# Editing an antibody Fv against a Clostridium DUF2922 protein

The surface covered by this antibody Fv comprised one face of a helix, the edge of a strand and the adjoining loops of a DUF2922 domain-containing protein from Clostridium. It had a hydrophobic middle and a rim of polar and charged side chains.

Target sequence: MIERTARMAFKDVAGKKTNLTIKDVKQDVLDADISALMNSVITNKLLQTESGDLIEMLEAHVITKETKKVDL

Starting Fv: VH: EVQLVQSGAEVKKPGESLKISCKGSGYDFSKYMMGWVRQMPGKGLEWMGDINDYFSLITYSEKFKVQVTISADKSISTAYLQWSSLKASDTAMYYCARHNSSLLDGTLLGFAYWGQGTLVTVSS VL: DIVMTQTPLSLSVTPGQPASISCRSSQSLLYSNGYTPVHWYLQKPGQSPQLLIYKVSNRASGVPDRFSGSGSGTDFTLKISRVEAEDVGVYYCSQLRGFTTTFGQGTKVEIK

Folding the sequences together gives this model.
Amino acid sequence: MIERTARMAFKDVAGKKTNLTIKDVKQDVLDADISALMNSVITNKLLQTESGDLIEMLEAHVITKETKKVDL
Amino acid sequence: EVQLVQSGAEVKKPGESLKISCKGSGYDFSKYMMGWVRQMPGKGLEWMGDINDYFSLITYSEKFKVQVTISADKSISTAYLQWSSLKASDTAMYYCARHNSSLLDGTLLGFAYWGQGTLVTVSS
Amino acid sequence: DIVMTQTPLSLSVTPGQPASISCRSSQSLLYSNGYTPVHWYLQKPGQSPQLLIYKVSNRASGVPDRFSGSGSGTDFTLKISRVEAEDVGVYYCSQLRGFTTTFGQGTKVEIK
């Protein structure tokens, strides 16, 4: 079984970091579209910290976990 | 033209499961946020949650996150709202609604398109 | 969750007269760039809601210019400069923050 998680890191106005994490990301999601989503989060102010707005995308990772059943 | 067409009215008993649908047409279904909104008889609007199918991004209202499941099937441009066990207090009108802009481009400007509603009646 | 509180909950208005509806948020919705995701909807009797005003003050397509929105921070106002019979229904404000939408309780507008 393959599980994909997108983890997107942002910085707020005070320099604090926060993440947006999406589980079960489909294989056909493009890196450019993840970047566009991060930009949308900033532009549309979809996510904040206690310190305020997000102003900068820092990094993003797509983490793939493969679980294989072992025949016993 | 953007259209949201919902499944028909439902009459159910407490404890039964239910899955209602909202078919979107006239746009790229998977790229937009689609929301579900409840309106109890004589009451106001309550947001239940949103889905963006392309990213598998699902956000629930805290009130509803353990009561319903929101899902979508991109292949038939359809979003779903599902209960595993209905209660009489689930009697309401349920609307689907789409945000004005794609999540990938443009400013999210509220729910610009609404389905016709699905009346769900849950009674003993 | 951010609570949106509308006042009044009911209005009875003589045709041709102005109406004003207030919406107050439990937290400031002012962001560093001035962006404020406050929207207004009208639900006419027996109909689905329709978007009237988005982003505080912008009229949606097809909405007459007698509708206007204003406000910032925690206090927002929808005004109807001259109420017409077709304007009856329930008006809702809403906000979007933290991927979470909340609606006000609604303001019923009637003609007297």

Nothing was measured in a lab: the structures were predicted, and each effect was judged by computation. Binder residues are marked HC (heavy chain) or LC (light chain), and unmarked residues belong to the target. Numbering is sequential along each chain.

In the starting model, CDR-H2 reached from target I22 to the helix, where HC F55 lay against V29, D33, I34 and L37. CDR-H3 followed the helix to N44, while CDR-L1 and CDR-L3 covered the loop from K45 to D53. Each variant was compared with the parent sequence, meaning the best design up to that point.

## HC S56N

With HC S56N, the variant was expected to bind about as well as the parent sequence. The serine, in CDR-H2, hydrogen-bonded to the backbone of target D24, and asparagine did the same. Either small polar side chain seemed adequate, and the edit was not kept.

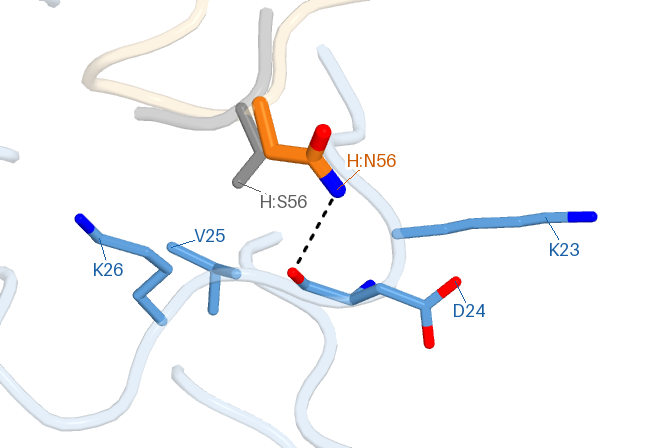
HC S56N beside target D24 and K26, with the old side chain gray, the new one orange and target residues blue. Throughout, dashed lines are the polar contacts of just the one model drawn; the text follows the consensus of the predictions, so the two can differ.

## LC F99Y

The edit was LC F99Y, and the predicted hold on the target was looser. In CDR-L3, phenylalanine rested against target L20 and L46 and paired its backbone with that of L46. Tyrosine touched L46 and L47, losing both L20 and the backbone pairing, while HC D53 lost its backbone hydrogen bond to K26. The added hydroxyl probably suited this leucine patch poorly.

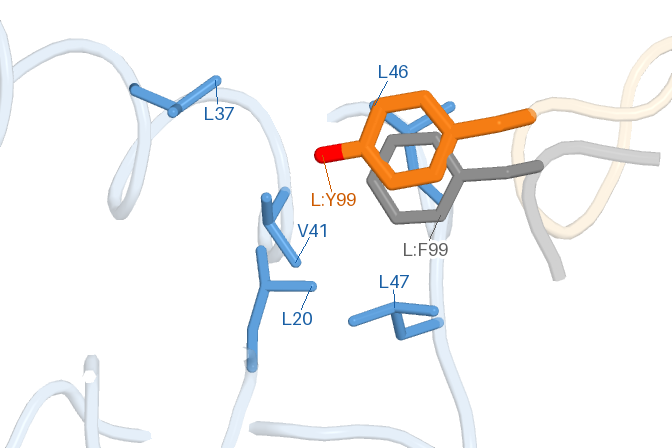
LC F99Y among target L20, L46 and L47.

## LC Y31W

Changing the binder by LC Y31W impaired modelled binding. The CDR-L1 tyrosine had lain against target K45 and D53, whereas tryptophan met Q48. HC T107 gained contact with N44, but HC L104 left D33, and backbone hydrogen bonds to K26 and N44 disappeared. The larger ring may have fitted only by displacing the Fv.

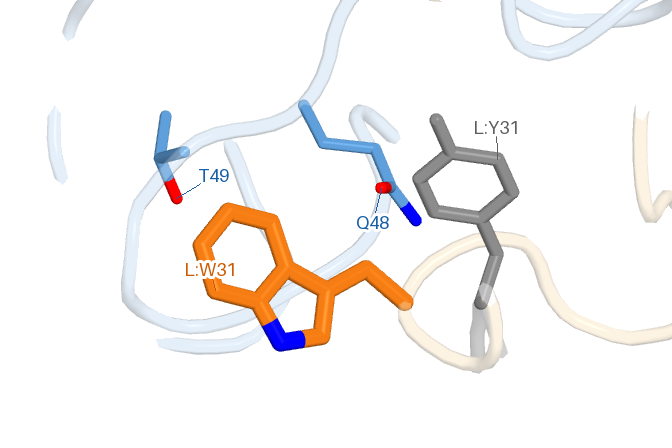
LC Y31W near target Q48 and T49, with the old binder laid onto the new pose.

## HC Y54K + HC S56W

Given HC Y54K + HC S56W, the variant was expected to fall far short of the parent sequence in binding. HC Y54 had covered target V29 and D33 and hydrogen-bonded to D33 and the L30 backbone, while HC S56 held the D24 backbone. The variant could not be placed reliably, so its contacts were unknown and neither edit could be blamed alone.

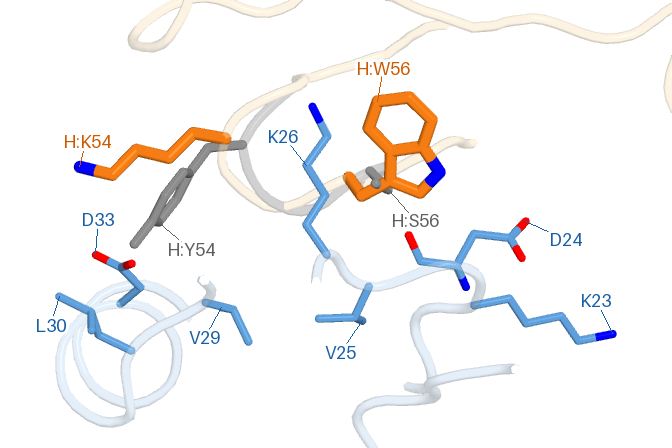
HC Y54K + HC S56W with target D24, V29, L30 and D33.

## LC N33D

The edit LC N33D tightened the predicted hold on the target. Asparagine in CDR-L1 had only grazed target K45, but aspartate formed a salt bridge with it. The two side chains are nearly the same shape, so the added charge was the likely cause. This variant became the parent sequence.

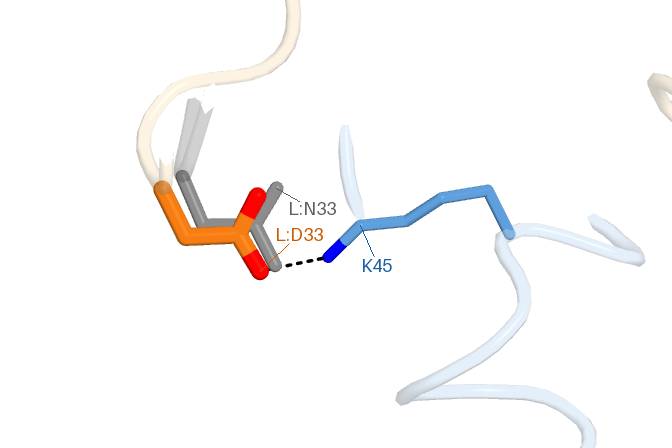
LC N33D beside target K45.

## HC S56R + LC Y31H + LC D33Q + LC Y35H

After HC S56R + LC Y31H + LC D33Q + LC Y35H, computed binding was severely impaired. Arginine kept the bond to the target D24 backbone and added a salt bridge to D24, but brought positive charge close to K26, which lost its hydrogen bond from the HC D53 backbone. In CDR-L1, the K45 salt bridge and the packing of both tyrosines gave way to glancing contacts. Either region could have accounted for the loss.

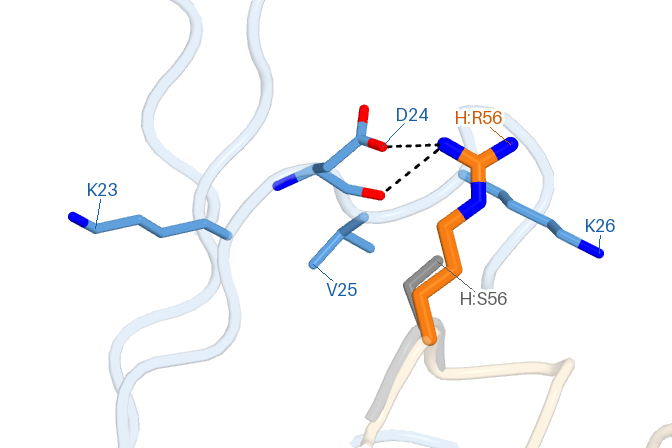
HC S56R beside target D24 and K26.

## HC S56N with LC D33 in place

Given HC S56N again, the variant was expected to roughly equal the parent sequence in binding. Asparagine once more preserved the hydrogen bond to the target D24 backbone and added nothing, so serine stayed.

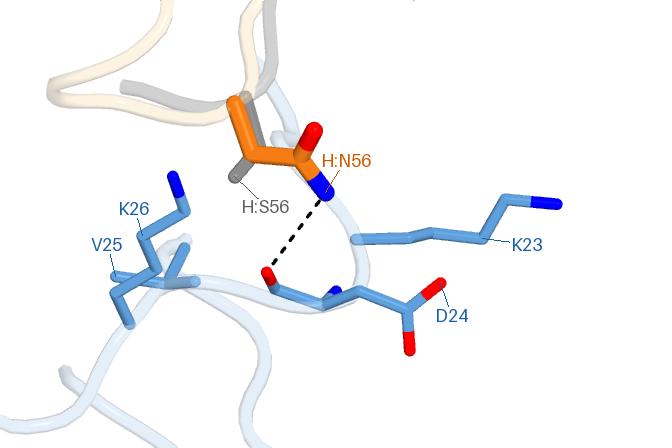
HC S56N alongside target K23 to K26.

## HC N52P + HC D105L + LC S32G + LC D33N

The edits were HC N52P + HC D105L + LC S32G + LC D33N, and the predicted hold was far looser. No dependable pose emerged. The LC edits removed a hydroxyl that had bonded to target D53 and the charge that had paired with K45. Neither HC position had touched the target consistently, though proline could have distorted CDR-H2.

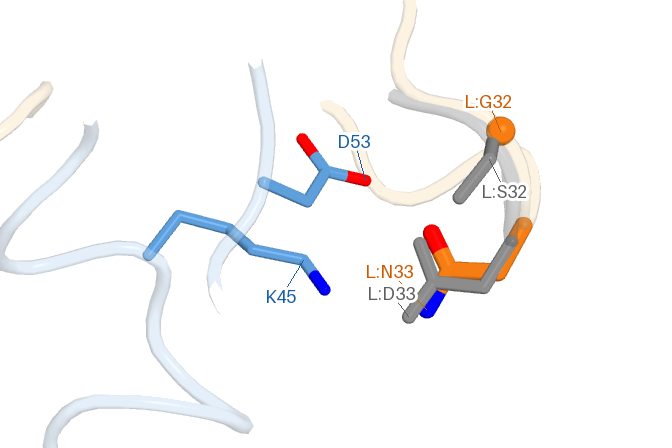
LC D33N + LC S32G near target K45 and D53, with the variant laid onto the earlier design's pose.

## HC D53E + HC S56N

The binder was changed by HC D53E + HC S56N, and modelled binding was enhanced. Glutamate kept the salt bridge to target K26, although the backbone hydrogen bond there was lost. Asparagine held the D24 backbone as serine had, and HC L104 gained contact with L37. Since HC S56N alone had been neutral, the longer acid probably mattered, perhaps by letting the Fv settle against the helix, but it was never tried alone. Both edits were carried forward.

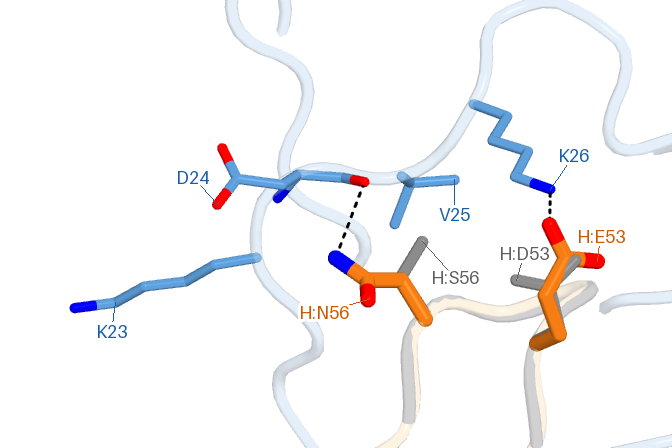
HC D53E + HC S56N beside target D24 and K26.

## HC N52V + HC T107K + LC Y31N + LC L96R

With HC N52V + HC T107K + LC Y31N + LC L96R, the variant was expected to surpass the parent sequence in binding. HC T107 had only brushed target N44, whereas lysine hydrogen-bonded to the T43 backbone. LC R96 traded the leucine's contact with L46 for a bond to the N44 backbone. Exposed carbonyls at the end of a helix suit such positively charged donors, which may explain the gain.

LC N31 kept contact with K45 but not D53, and HC V52, like the asparagine before it, made no consistent contact. Elsewhere, HC L108 stopped packing against L46 and LC R97 against Q48, and framework residue HC K74 came near the similarly charged K26. All four edits entered the parent sequence, their separate contributions unresolved.

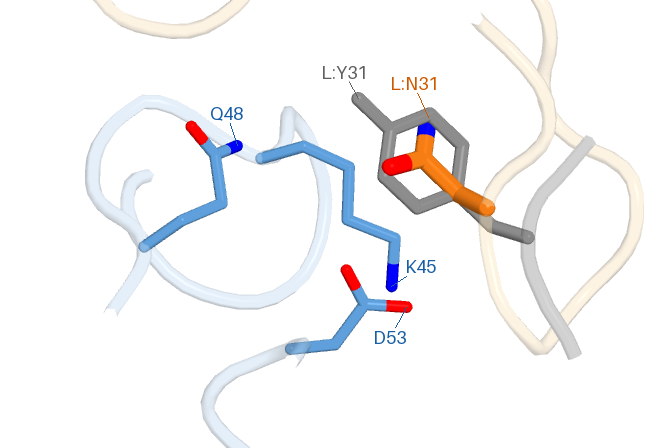
LC Y31N with target K45, Q48 and D53.

## HC Y54F + HC L57I + HC L108I + LC F99Y

The edits HC Y54F + HC L57I + HC L108I + LC F99Y greatly loosened the predicted hold. Conservative as they looked, the pose shifted. HC F54, lacking the hydroxyl, left target V29, L30 and D33 for I22 and L37, and HC I57 moved from I22 to L20, L46 and L47. LC Y99 left L20 and L46 for K45, L47, Q48 and D53, while HC I108 stayed on N44. HC F55 also slid, and the K26 salt bridge broke.

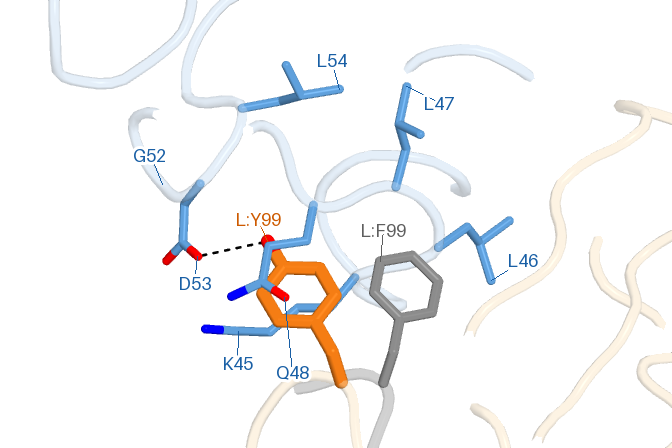
LC F99Y with target K45, L47, Q48 and D53, the old binder laid onto the new pose.

## HC Y54W + HC K107H + LC R97T + LC G98Q

Changing the binder by HC Y54W + HC K107H + LC R97T + LC G98Q impaired computed binding. Tryptophan retained target V29 and D33 and reached D28, but lost the bond to the L30 backbone, and HC L104 came off D33. Histidine still bonded to the T43 backbone, LC T97 remained marginal, and LC Q98 paired with the backbone of L46 as well as K45. With gains and losses mixed, the contacts did not clearly explain the result.

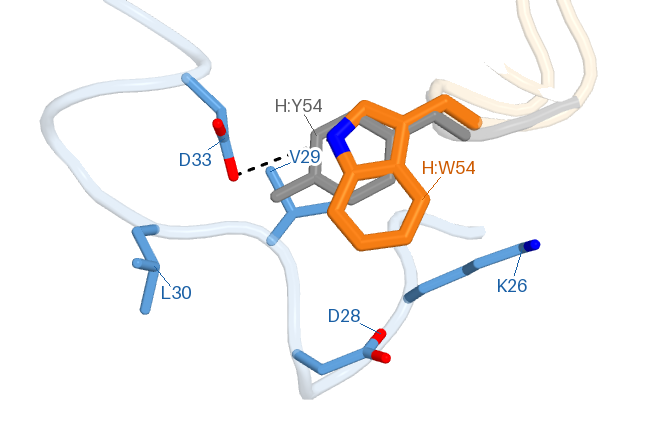
HC Y54W against target D28, V29, L30 and D33.

## HC L104K + HC L108N + LC R97Q + LC F99Y

Given HC L104K + HC L108N + LC R97Q + LC F99Y, the variant was expected to bind far more weakly than the parent sequence. Its position on the target was too uncertain to interpret. HC L104 had covered target D33, A36 and L37, HC L108 had lain on N44, and LC R97 had made little contact. Making both leucines polar plausibly compounded the cost already seen for LC F99Y.

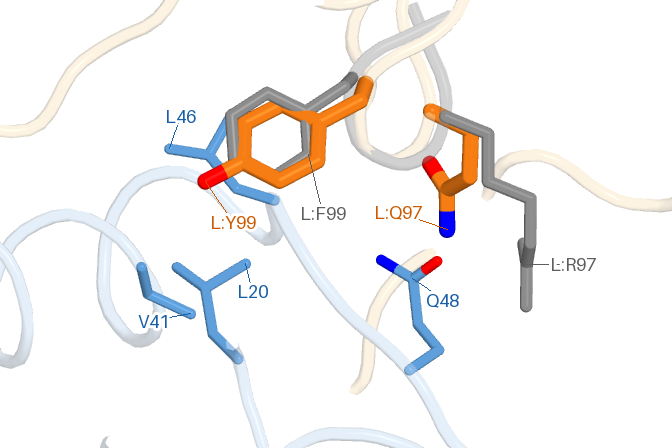
LC F99Y + LC R97Q near target L20, L46 and Q48, with the variant laid onto the earlier design's pose.

## HC Y54V + LC G98M

The edits were HC Y54V + LC G98M, and the modelled hold was looser. Valine only skimmed target K26, V29 and D33, making none of the tyrosine's hydrogen bonds. Methionine added packing against L47 and Q48, and its backbone paired with L46 where the glycine's had paired with K45. Those gains apparently did not offset the missing tyrosine, although the edits were not separated.

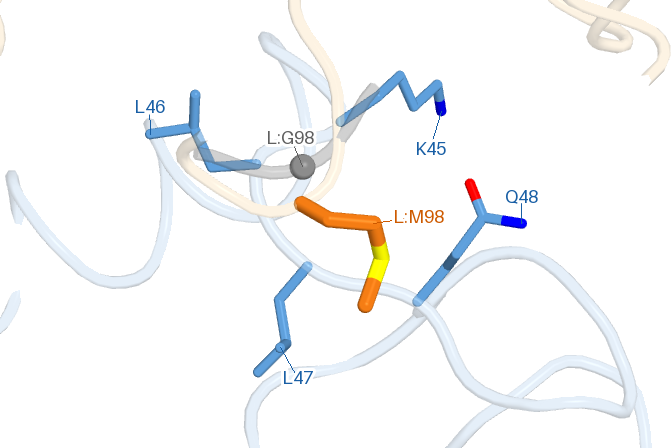
LC G98M along target K45 to Q48.

## HC L108I + LC N31Y + LC S32H + LC Y35T

After HC L108I + LC N31Y + LC S32H + LC Y35T, predicted binding was impaired. Isoleucine preserved the contacts with target N44, LC Y31 regained D53, and histidine kept the D53 hydrogen bonds while reaching V13 and I55. Threonine, however, lost the packing of LC Y35 against N44 and K45, and the HC bonds to the L30 and T43 backbones disappeared. These losses may have outweighed the new peripheral contacts.

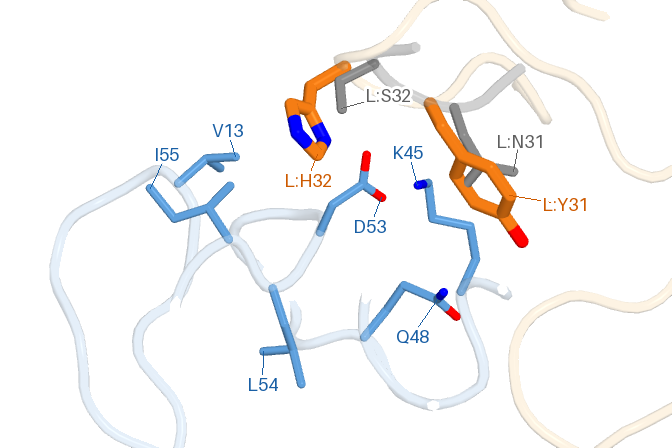
LC S32H + LC N31Y near target V13, K45, D53 and I55.

## HC K107T + LC N31Y + LC D33N + LC R96L

With HC K107T + LC N31Y + LC D33N + LC R96L, all returns to starting residues, the variant was expected to fall short of the parent sequence in binding. Packing against target D53 and L46 came back, but the K45 salt bridge and the bonds to the T43 and N44 backbones were lost. HC L109 also replaced HC L108 against N44. This again suggested that charged partners suited this part of the target.

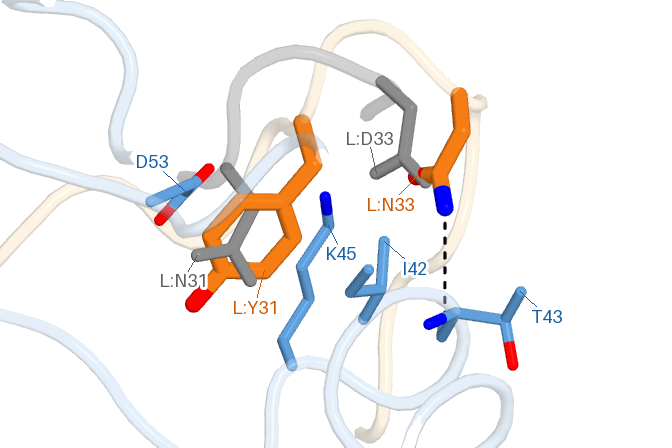
LC N31Y + LC D33N with target T43, K45 and D53.

## HC L103W

The edit was HC L103W, and the predicted hold was far looser. Like leucine, tryptophan touched target L37 and kept a backbone hydrogen bond to S40. Its neighbour HC L104, however, lost D33 and L37, and HC Y54 lost the L30 backbone. Despite new contacts at I22 and N44, the bulky ring seemed to lever these residues away from the target.

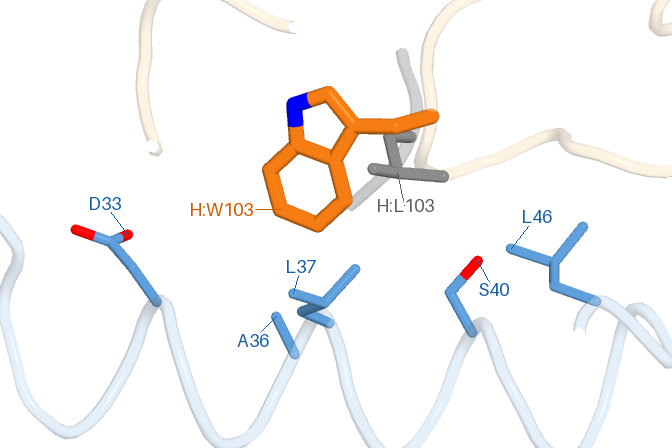
HC L103W against target A36, L37 and S40.

## The final design

The best design carried HC N52V + HC D53E + HC S56N + HC T107K + LC Y31N + LC N33D + LC L96R. It was predicted to bind far better than the starting Fv, with a confidently modelled interface.

Final Fv: VH: EVQLVQSGAEVKKPGESLKISCKGSGYDFSKYMMGWVRQMPGKGLEWMGDIVEYFNLITYSEKFKVQVTISADKSISTAYLQWSSLKASDTAMYYCARHNSSLLDGKLLGFAYWGQGTLVTVSS VL: DIVMTQTPLSLSVTPGQPASISCRSSQSLLNSDGYTPVHWYLQKPGQSPQLLIYKVSNRASGVPDRFSGSGSGTDFTLKISRVEAEDVGVYYCSQRRGFTTTFGQGTKVEIK

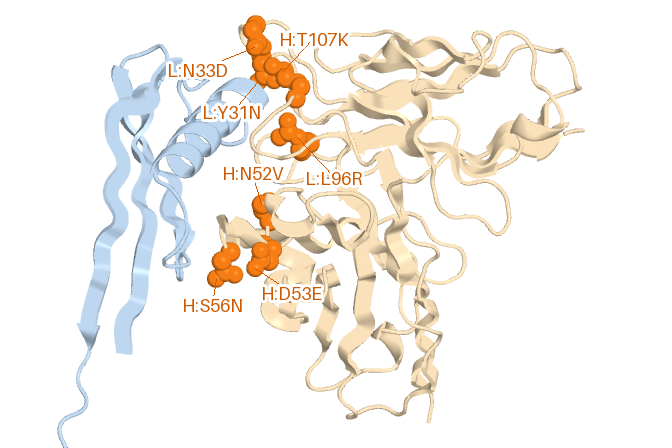
The whole final complex, with the target pale blue, the binder pale orange and side chains that differ from the start as orange spheres.

## What this target wants from a binder

The predictions favored keeping the hydrophobic centre closely fitted: HC F55, HC L103 and HC L104 on the helix, HC L57 on target I22, and LC F99 on L20 and L46. They also favored tyrosine at HC 54, for both packing and hydrogen bonding, and designs that retained HC L108 and LC Y35 against N44.

At the rim they favored acids facing the target's lysines, with HC E53 at K26 and LC D33 at K45. The long basic side chains of HC K107 and LC R96 appeared to suit the backbone at T43 and N44, though they were only tested in combination. Small polar residues sufficed at HC 56 and LC 32.

The clearest things to avoid were tryptophan at HC 103 or LC 31 and tyrosine at LC 99, each of which weakened predicted binding on its own. Every variant that replaced HC Y54, LC D33 or LC Y35 also fared worse, always alongside other edits.